# Mutating a minibinder against an HTH hxlR-type domain-containing protein

The target is an HTH hxlR-type domain-containing protein from Eubacteriales.

Target sequence: MKKEPCYLQDFGYERFETIVGMIGGKWKLRIIYMLAFHEVLRYGELKRLLAPITHKMLTNQLKELEKDGLIIRKEYPQVPPKVEYYLSEMGKGLRPVVKAMYEWIEKYDIE

Starting binder sequence: PTILEKYEDVVDQKAALTDEEFENYAKNPDAVQETFKNIGLNIKDKEEAVKLMKASREKGKEEGSEAVVESDLVKDAVEKYAQ

Every structure and outcome here is a computed prediction, with no binding measurements behind it.

## Round 1: D9Y, A16F, G60S

These three binder mutations are disfavored by the calculation, so the starting design remains the running best. Helix 1 gains two aromatic rings, and helix 4 trades a glycine for serine. Neither design docks reliably, which leaves no contacts to explain the difference.

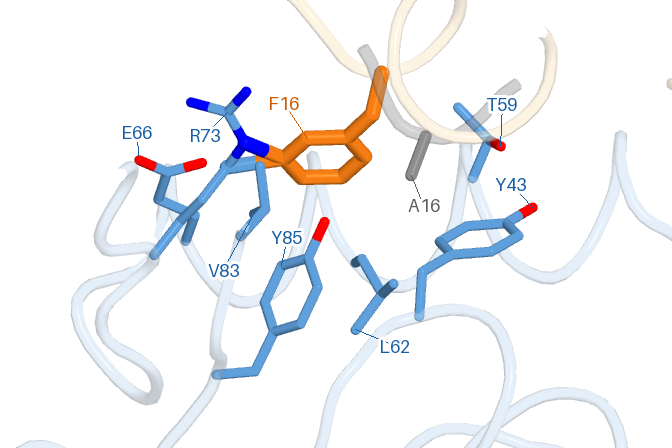
A16F near target Y43, R73, V83 and Y85, with the old side chain gray, the new one orange and target residues blue. In every panel, a dashed line is a polar contact in that particular model; a bond that most other predictions lack is treated as absent in the text.

## Round 2: L17V, E21F, Y25R

The modelled interface deteriorates, and the set is dropped. The loop residue L17 shrinks, while helix 2 exchanges an acid for a ring and a ring for a base. The binder's placement stays uncertain.

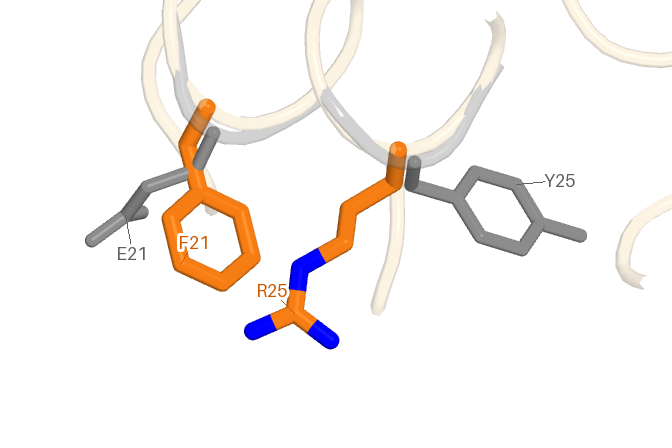
E21F and Y25R, with the old binder overlaid on the new pose and no target residue near enough to draw.

## Round 3: D9H, Q13I, A31R

This combination is expected to reduce affinity and is discarded. Helix 1 loses a negative charge and a hydrogen-bonding amide, and helix 3 gains a positive charge. No dependable binding mode emerges.

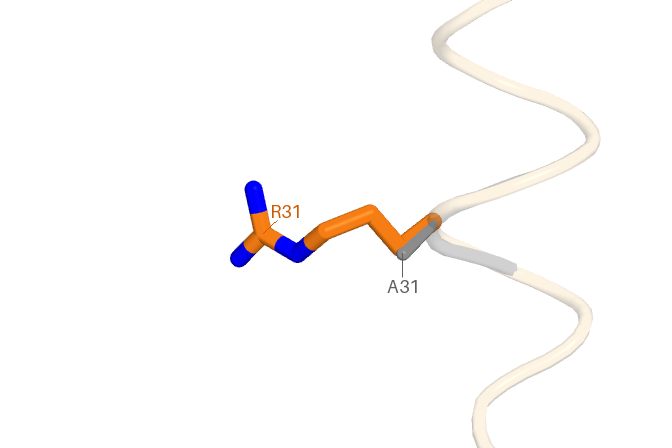
A31R, with the old binder superposed on the new pose and no target residue in range.

## Round 4: A16V, E21D, Y25W

The calculation disfavors these mutations, leaving the starting design in place. All are fairly conservative: a larger aliphatic group in helix 1, and a shorter acid and wider ring in helix 2. The docking is too uncertain to show which matters.

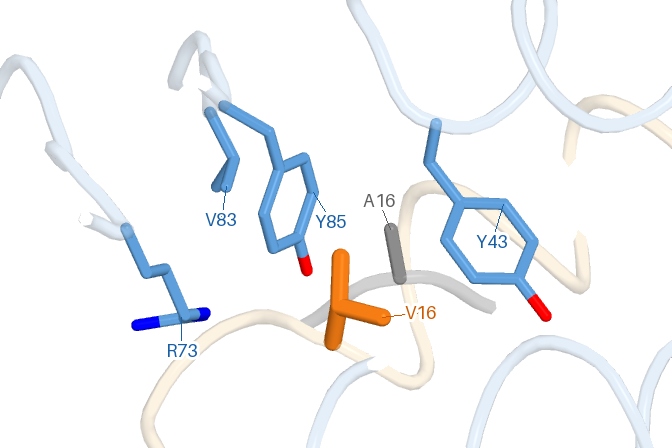
A16V with target Y43, R73, V83 and Y85.

## Round 5: D12W, E21N, Y25E

The trio is predicted to destabilize the complex and is not kept. Tryptophan replaces an acid in helix 1, while helix 2 loses its charge at position 21 and gains one at 25. Contacts cannot be assigned with confidence.

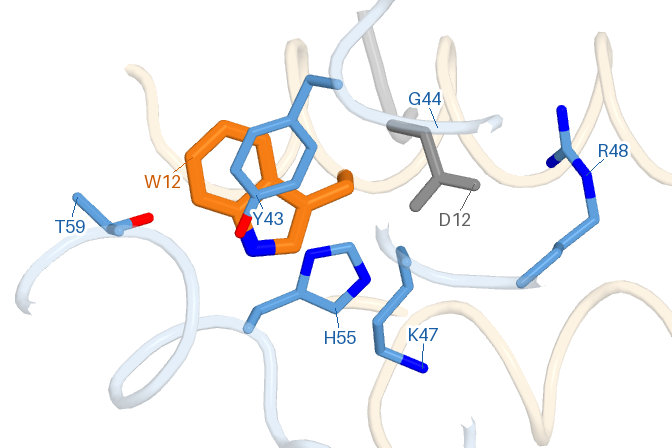
D12W among target Y43, G44, K47, R48, H55 and T59.

## Round 6: A15S, A31Q, K61Y

Affinity is expected to fall, so the running best is unchanged. Alanines in helices 1 and 3 become polar, and a helix 4 lysine becomes aromatic. The binder still has no well-defined position on the target.

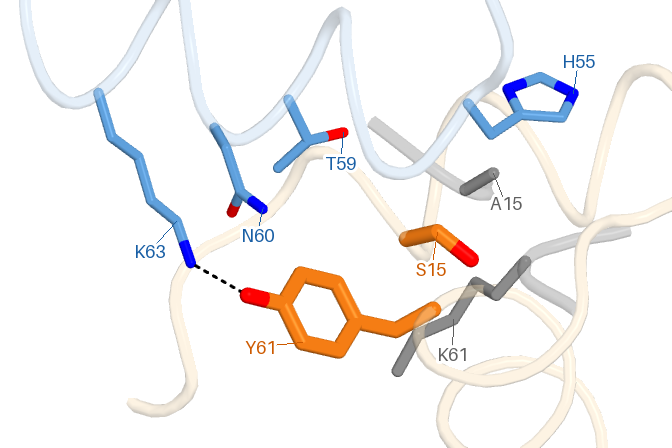
K61Y and A15S with target H55, T59, N60 and K63.

## Round 7: E48F

This single mutation is disfavored by the calculation and set aside. It turns a helix 4 acid into a hydrophobic ring. Such a ring usually needs a surface to bury against, but the uncertain docking cannot establish whether it finds one.

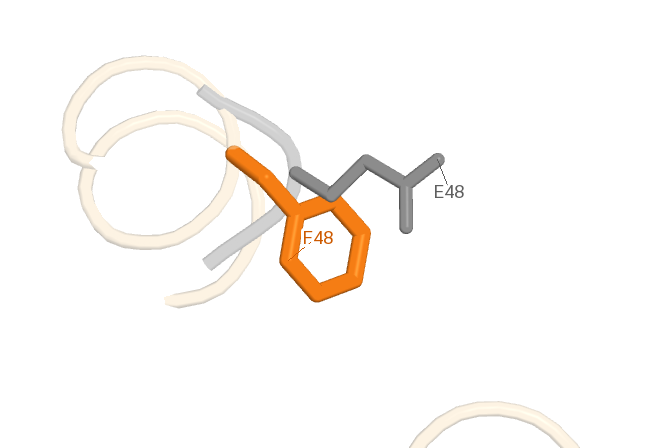
E48F, with no target residue close enough to show.

## Round 8: D12N, T18Y, K61G

The modelled interface deteriorates, and none of the three is retained. Helix 1 loses a charge, the following loop gains a ring, and helix 4 takes a glycine, which tends to loosen helices. No trustworthy contacts are available to separate these effects.

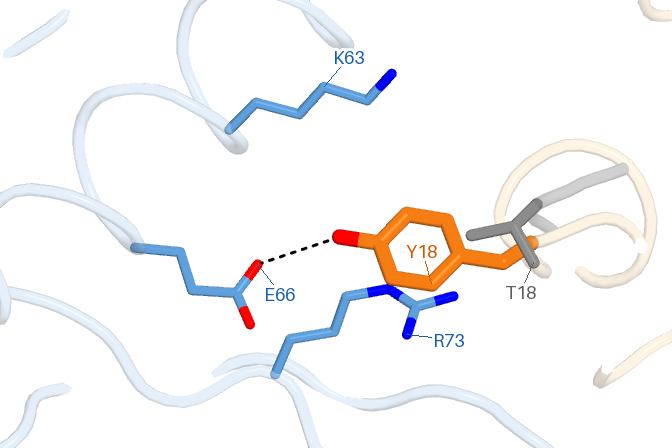
T18Y with target K63, E66 and R73.

## Round 9: L17V, E21Y, A31D

A less stable complex is predicted, so the starting design stays. The loop leucine is shortened, helix 2 swaps an acid for tyrosine, and helix 3 acquires an acid. How the chains meet remains unresolved.

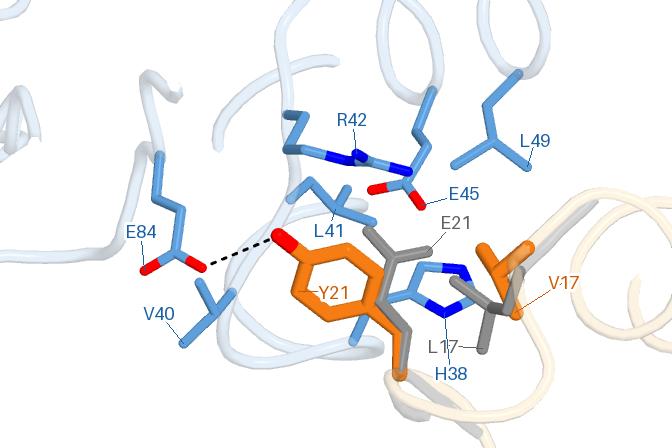
E21Y and L17V near target H38, V40, L41, R42, E45, L49 and E84, with the old binder overlaid on the new pose.

## Round 10: L17Y

On its own, L17Y is expected to reduce affinity and is dropped. Tyrosine is bulkier and more polar than the loop leucine it replaces. Without a reliable pose, neither property can be singled out as the cause.

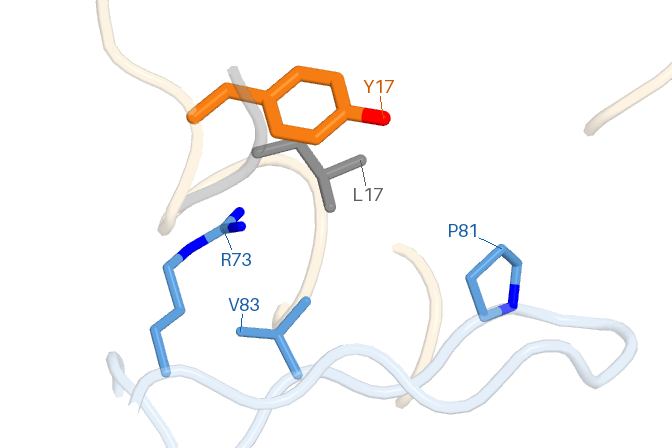
L17Y beside target R73, P81 and V83.

## Round 11: A16K, L17F, K61F

The calculation disfavors this set, and it goes no further. A long, charged side chain replaces alanine in helix 1, and phenylalanines enter the adjoining loop and helix 4. The binder's orientation is again in doubt.

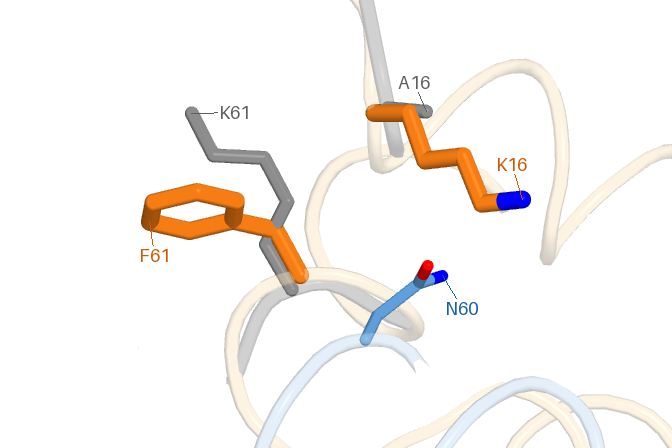
K61F and A16K with target N60, the old binder superposed on the new pose.

## Round 12: A15P, E21D, K61R

Together these are predicted to destabilize the complex and are discarded. The helix 2 and helix 4 mutations preserve charge, whereas proline removes a backbone hydrogen-bond donor from helix 1. It may distort that helix, though no dependable contacts support this inference.

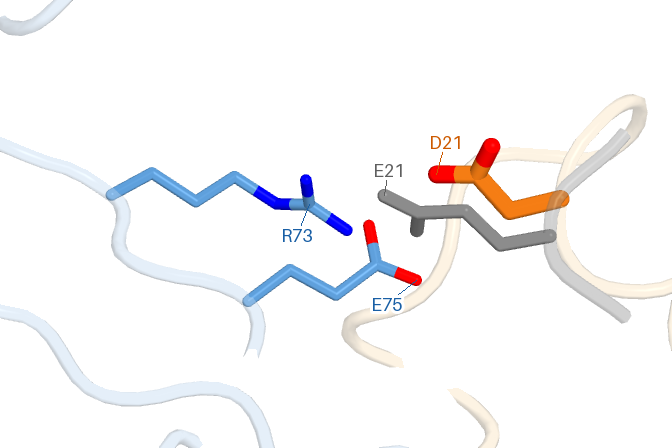
E21D with target R73 and E75.

## Round 13: D9E, G60L, K61R

The modelled interface is essentially unchanged, and the starting design remains the running best. The mutations lengthen an acid in helix 1, add a leucine to helix 4 and keep the neighboring positive charge. The binder still does not settle on a site.

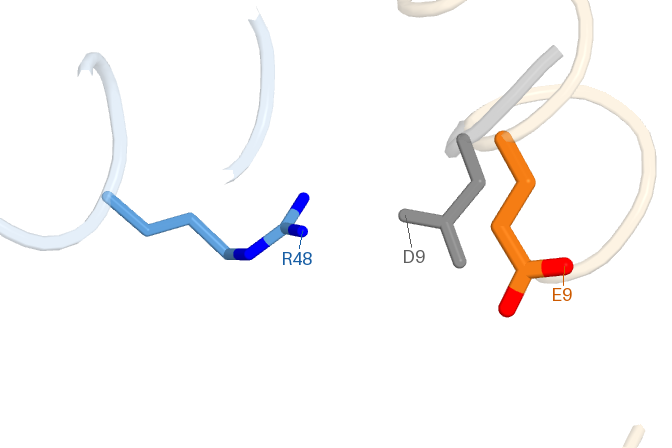
D9E with target R48.

## Round 14: A15I

The modelled interface improves greatly, and A15I becomes the running best. With alanine here, the binder had no reliable placement. Now it docks, with I15 in helix 1 resting against target Y43.

As the only mutation, A15I earns the credit. Isoleucine offers a branched, nonpolar surface that can cover part of a tyrosine ring, and this probably supplies an anchor that alanine is too small to provide. The serine of round 6 and proline of round 12 lack that reach too, although both came with other mutations.

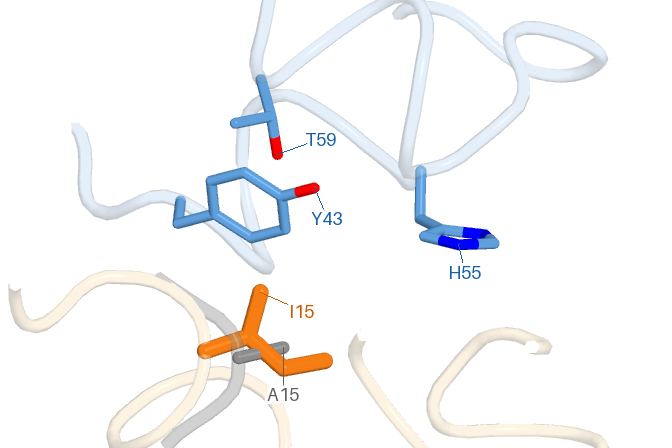
A15I with target Y43, H55 and T59.

## Round 15: K14L, E34Q, N38L

Added to A15I, these mutations are predicted to stabilize the complex substantially, and all three join the running best. In helix 1, K14 grazed target P80 and P81, while L14 only brushes P81. In helix 3, neither E34 nor N38 held a lasting contact. Now Q34 lies against target V79, and L38 lightly meets V79 and P80.

This target loop is made of valine and prolines, whose side chains offer no charge or hydrogen-bonding partner. Removing two charges and adding two leucines nearby plausibly suits it, but no mutation is isolated. The predicted gain comes despite target K47 losing a salt bridge with binder D12 and a hydrogen bond with binder S65.

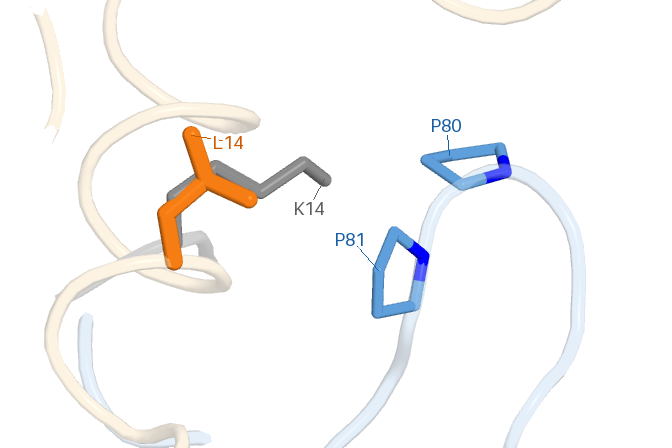
K14L beside target P80 and P81.

## Round 16: T35I, G60N, K61N

This set is expected to reduce affinity, so the round 15 design stays. In helix 3, T35 sat against target P80, whereas I35 only skims V79, P80 and P81. In helix 4, N60 makes fuller contact with target H55 than glycine did, but N61 loses the backbone hydrogen bond that K61 made to H55.

Elsewhere, binder D9 shifts its salt bridge from target R42 to R48, and binder E62 loses its bridge to target K56. Binder Y25 gains contact with target Q78, including a hydrogen bond to its backbone. The pattern suggests a shifted binder whose new contacts do not repay the losses.

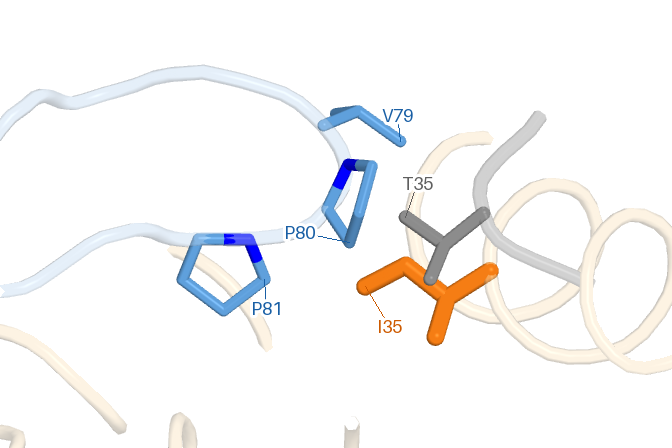
T35I with target V79, P80 and P81.

## Round 17: E21M, E63Q, E66K

The modelled interface deteriorates, and the running best holds. In helix 2, E21 formed a salt bridge with target R73 while lying against the similarly charged E75. M21 avoids that repulsion and contacts target E75 and P77, but gives up the bridge. In helix 4, Q63 grazes target H55 just as E63 did. In helix 5, E66K replaces a salt bridge to target K47 with a glancing contact between two lysines.

Binder E8 and D12 pick up bridges to target K47, and binder L17 gains contact with target V83. These evidently do not compensate. Losing the two original charge pairs is a plausible cause, though their shares are unknown.

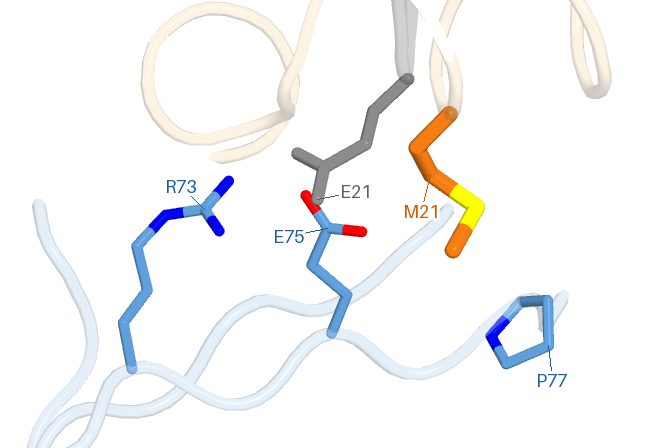
E21M with target R73, E75 and P77.

## Round 18: D12Q, Y25L, K61Q

The calculation disfavors these mutations, and they are not carried forward. In helix 1, D12 rested against target Y43 and G44, while Q12 keeps only G44. In helix 2, L25 preserves the contact that Y25 made with target P81. In helix 4, Q61 loses the backbone hydrogen bond to target H55.

Binder S65 and E66 form new hydrogen bonds with target H55, and binder L38 settles closer against target V79, but the bridge from binder D9 to target R42 breaks. Round 16 also lost this bridge and the position 61 bond, so both may matter. Since that bond involves backbone, the lysine's contribution may be indirect.

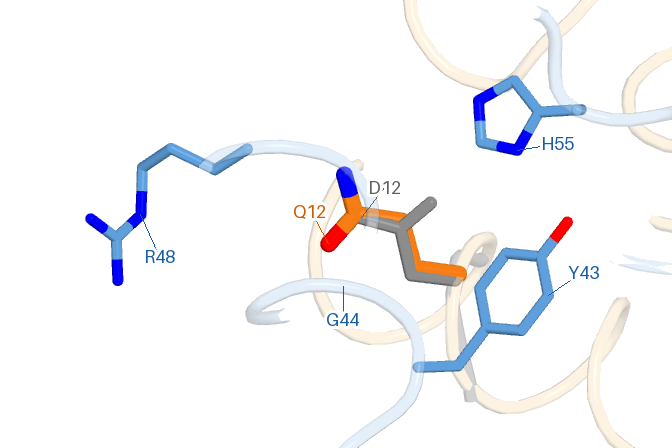
D12Q with target Y43, G44, R48 and H55.

## The final design

The best design overall comes from round 15 and carries K14L, A15I, E34Q and N38L. It has a confidently modelled interface and is strongly favored over the start by the calculation.

Final binder sequence: PTILEKYEDVVDQLIALTDEEFENYAKNPDAVQQTFKLIGLNIKDKEEAVKLMKASREKGKEEGSEAVVESDLVKDAVEKYAQ

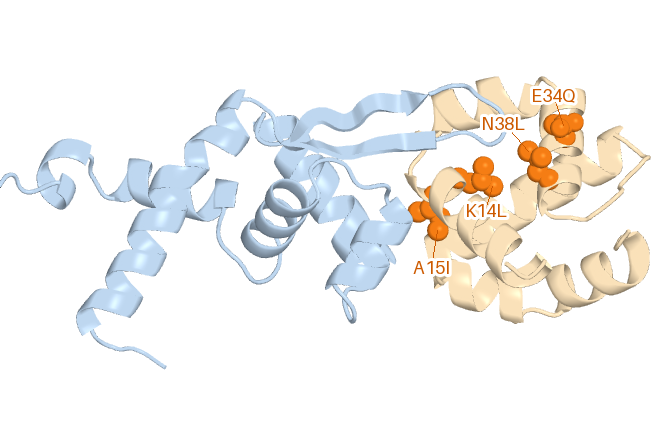
The whole final complex, with the target pale blue, the binder pale orange and side chains that differ from the start as orange spheres.

## What this target wants from a binder

The predictions favor nonpolar cover for target Y43, above all a branched hydrophobic side chain at binder position 15, the only individually established gain. Binder D12 and A16 also lie against Y43. A16 additionally contacts target V83 and makes a backbone hydrogen bond with target R73, while the amide-bearing binder Q13 bonds to the backbone of target V83.

The target's V79–P81 loop appears to suit uncharged neighbors. Binder L17 and Y25 meet P81, T35 meets P80 and Q34 meets V79, with L14 and L38 at the margins.

The target's basic residues are best matched with acids in these models: binder D9 with target R42, E21 with R73, E62 with K56 and E66 with K47. Binder K61, E62 and G64 hold target H55 through backbone hydrogen bonds, so the local shape there is probably worth preserving.

The predictions argue against shrinking position 15 to alanine and, more tentatively, against removing the acids at 21 and 66 or replacing K61 with an amide. Extra contacts alone are a poor guide, since several disfavored designs gained new ones while giving up established bonds.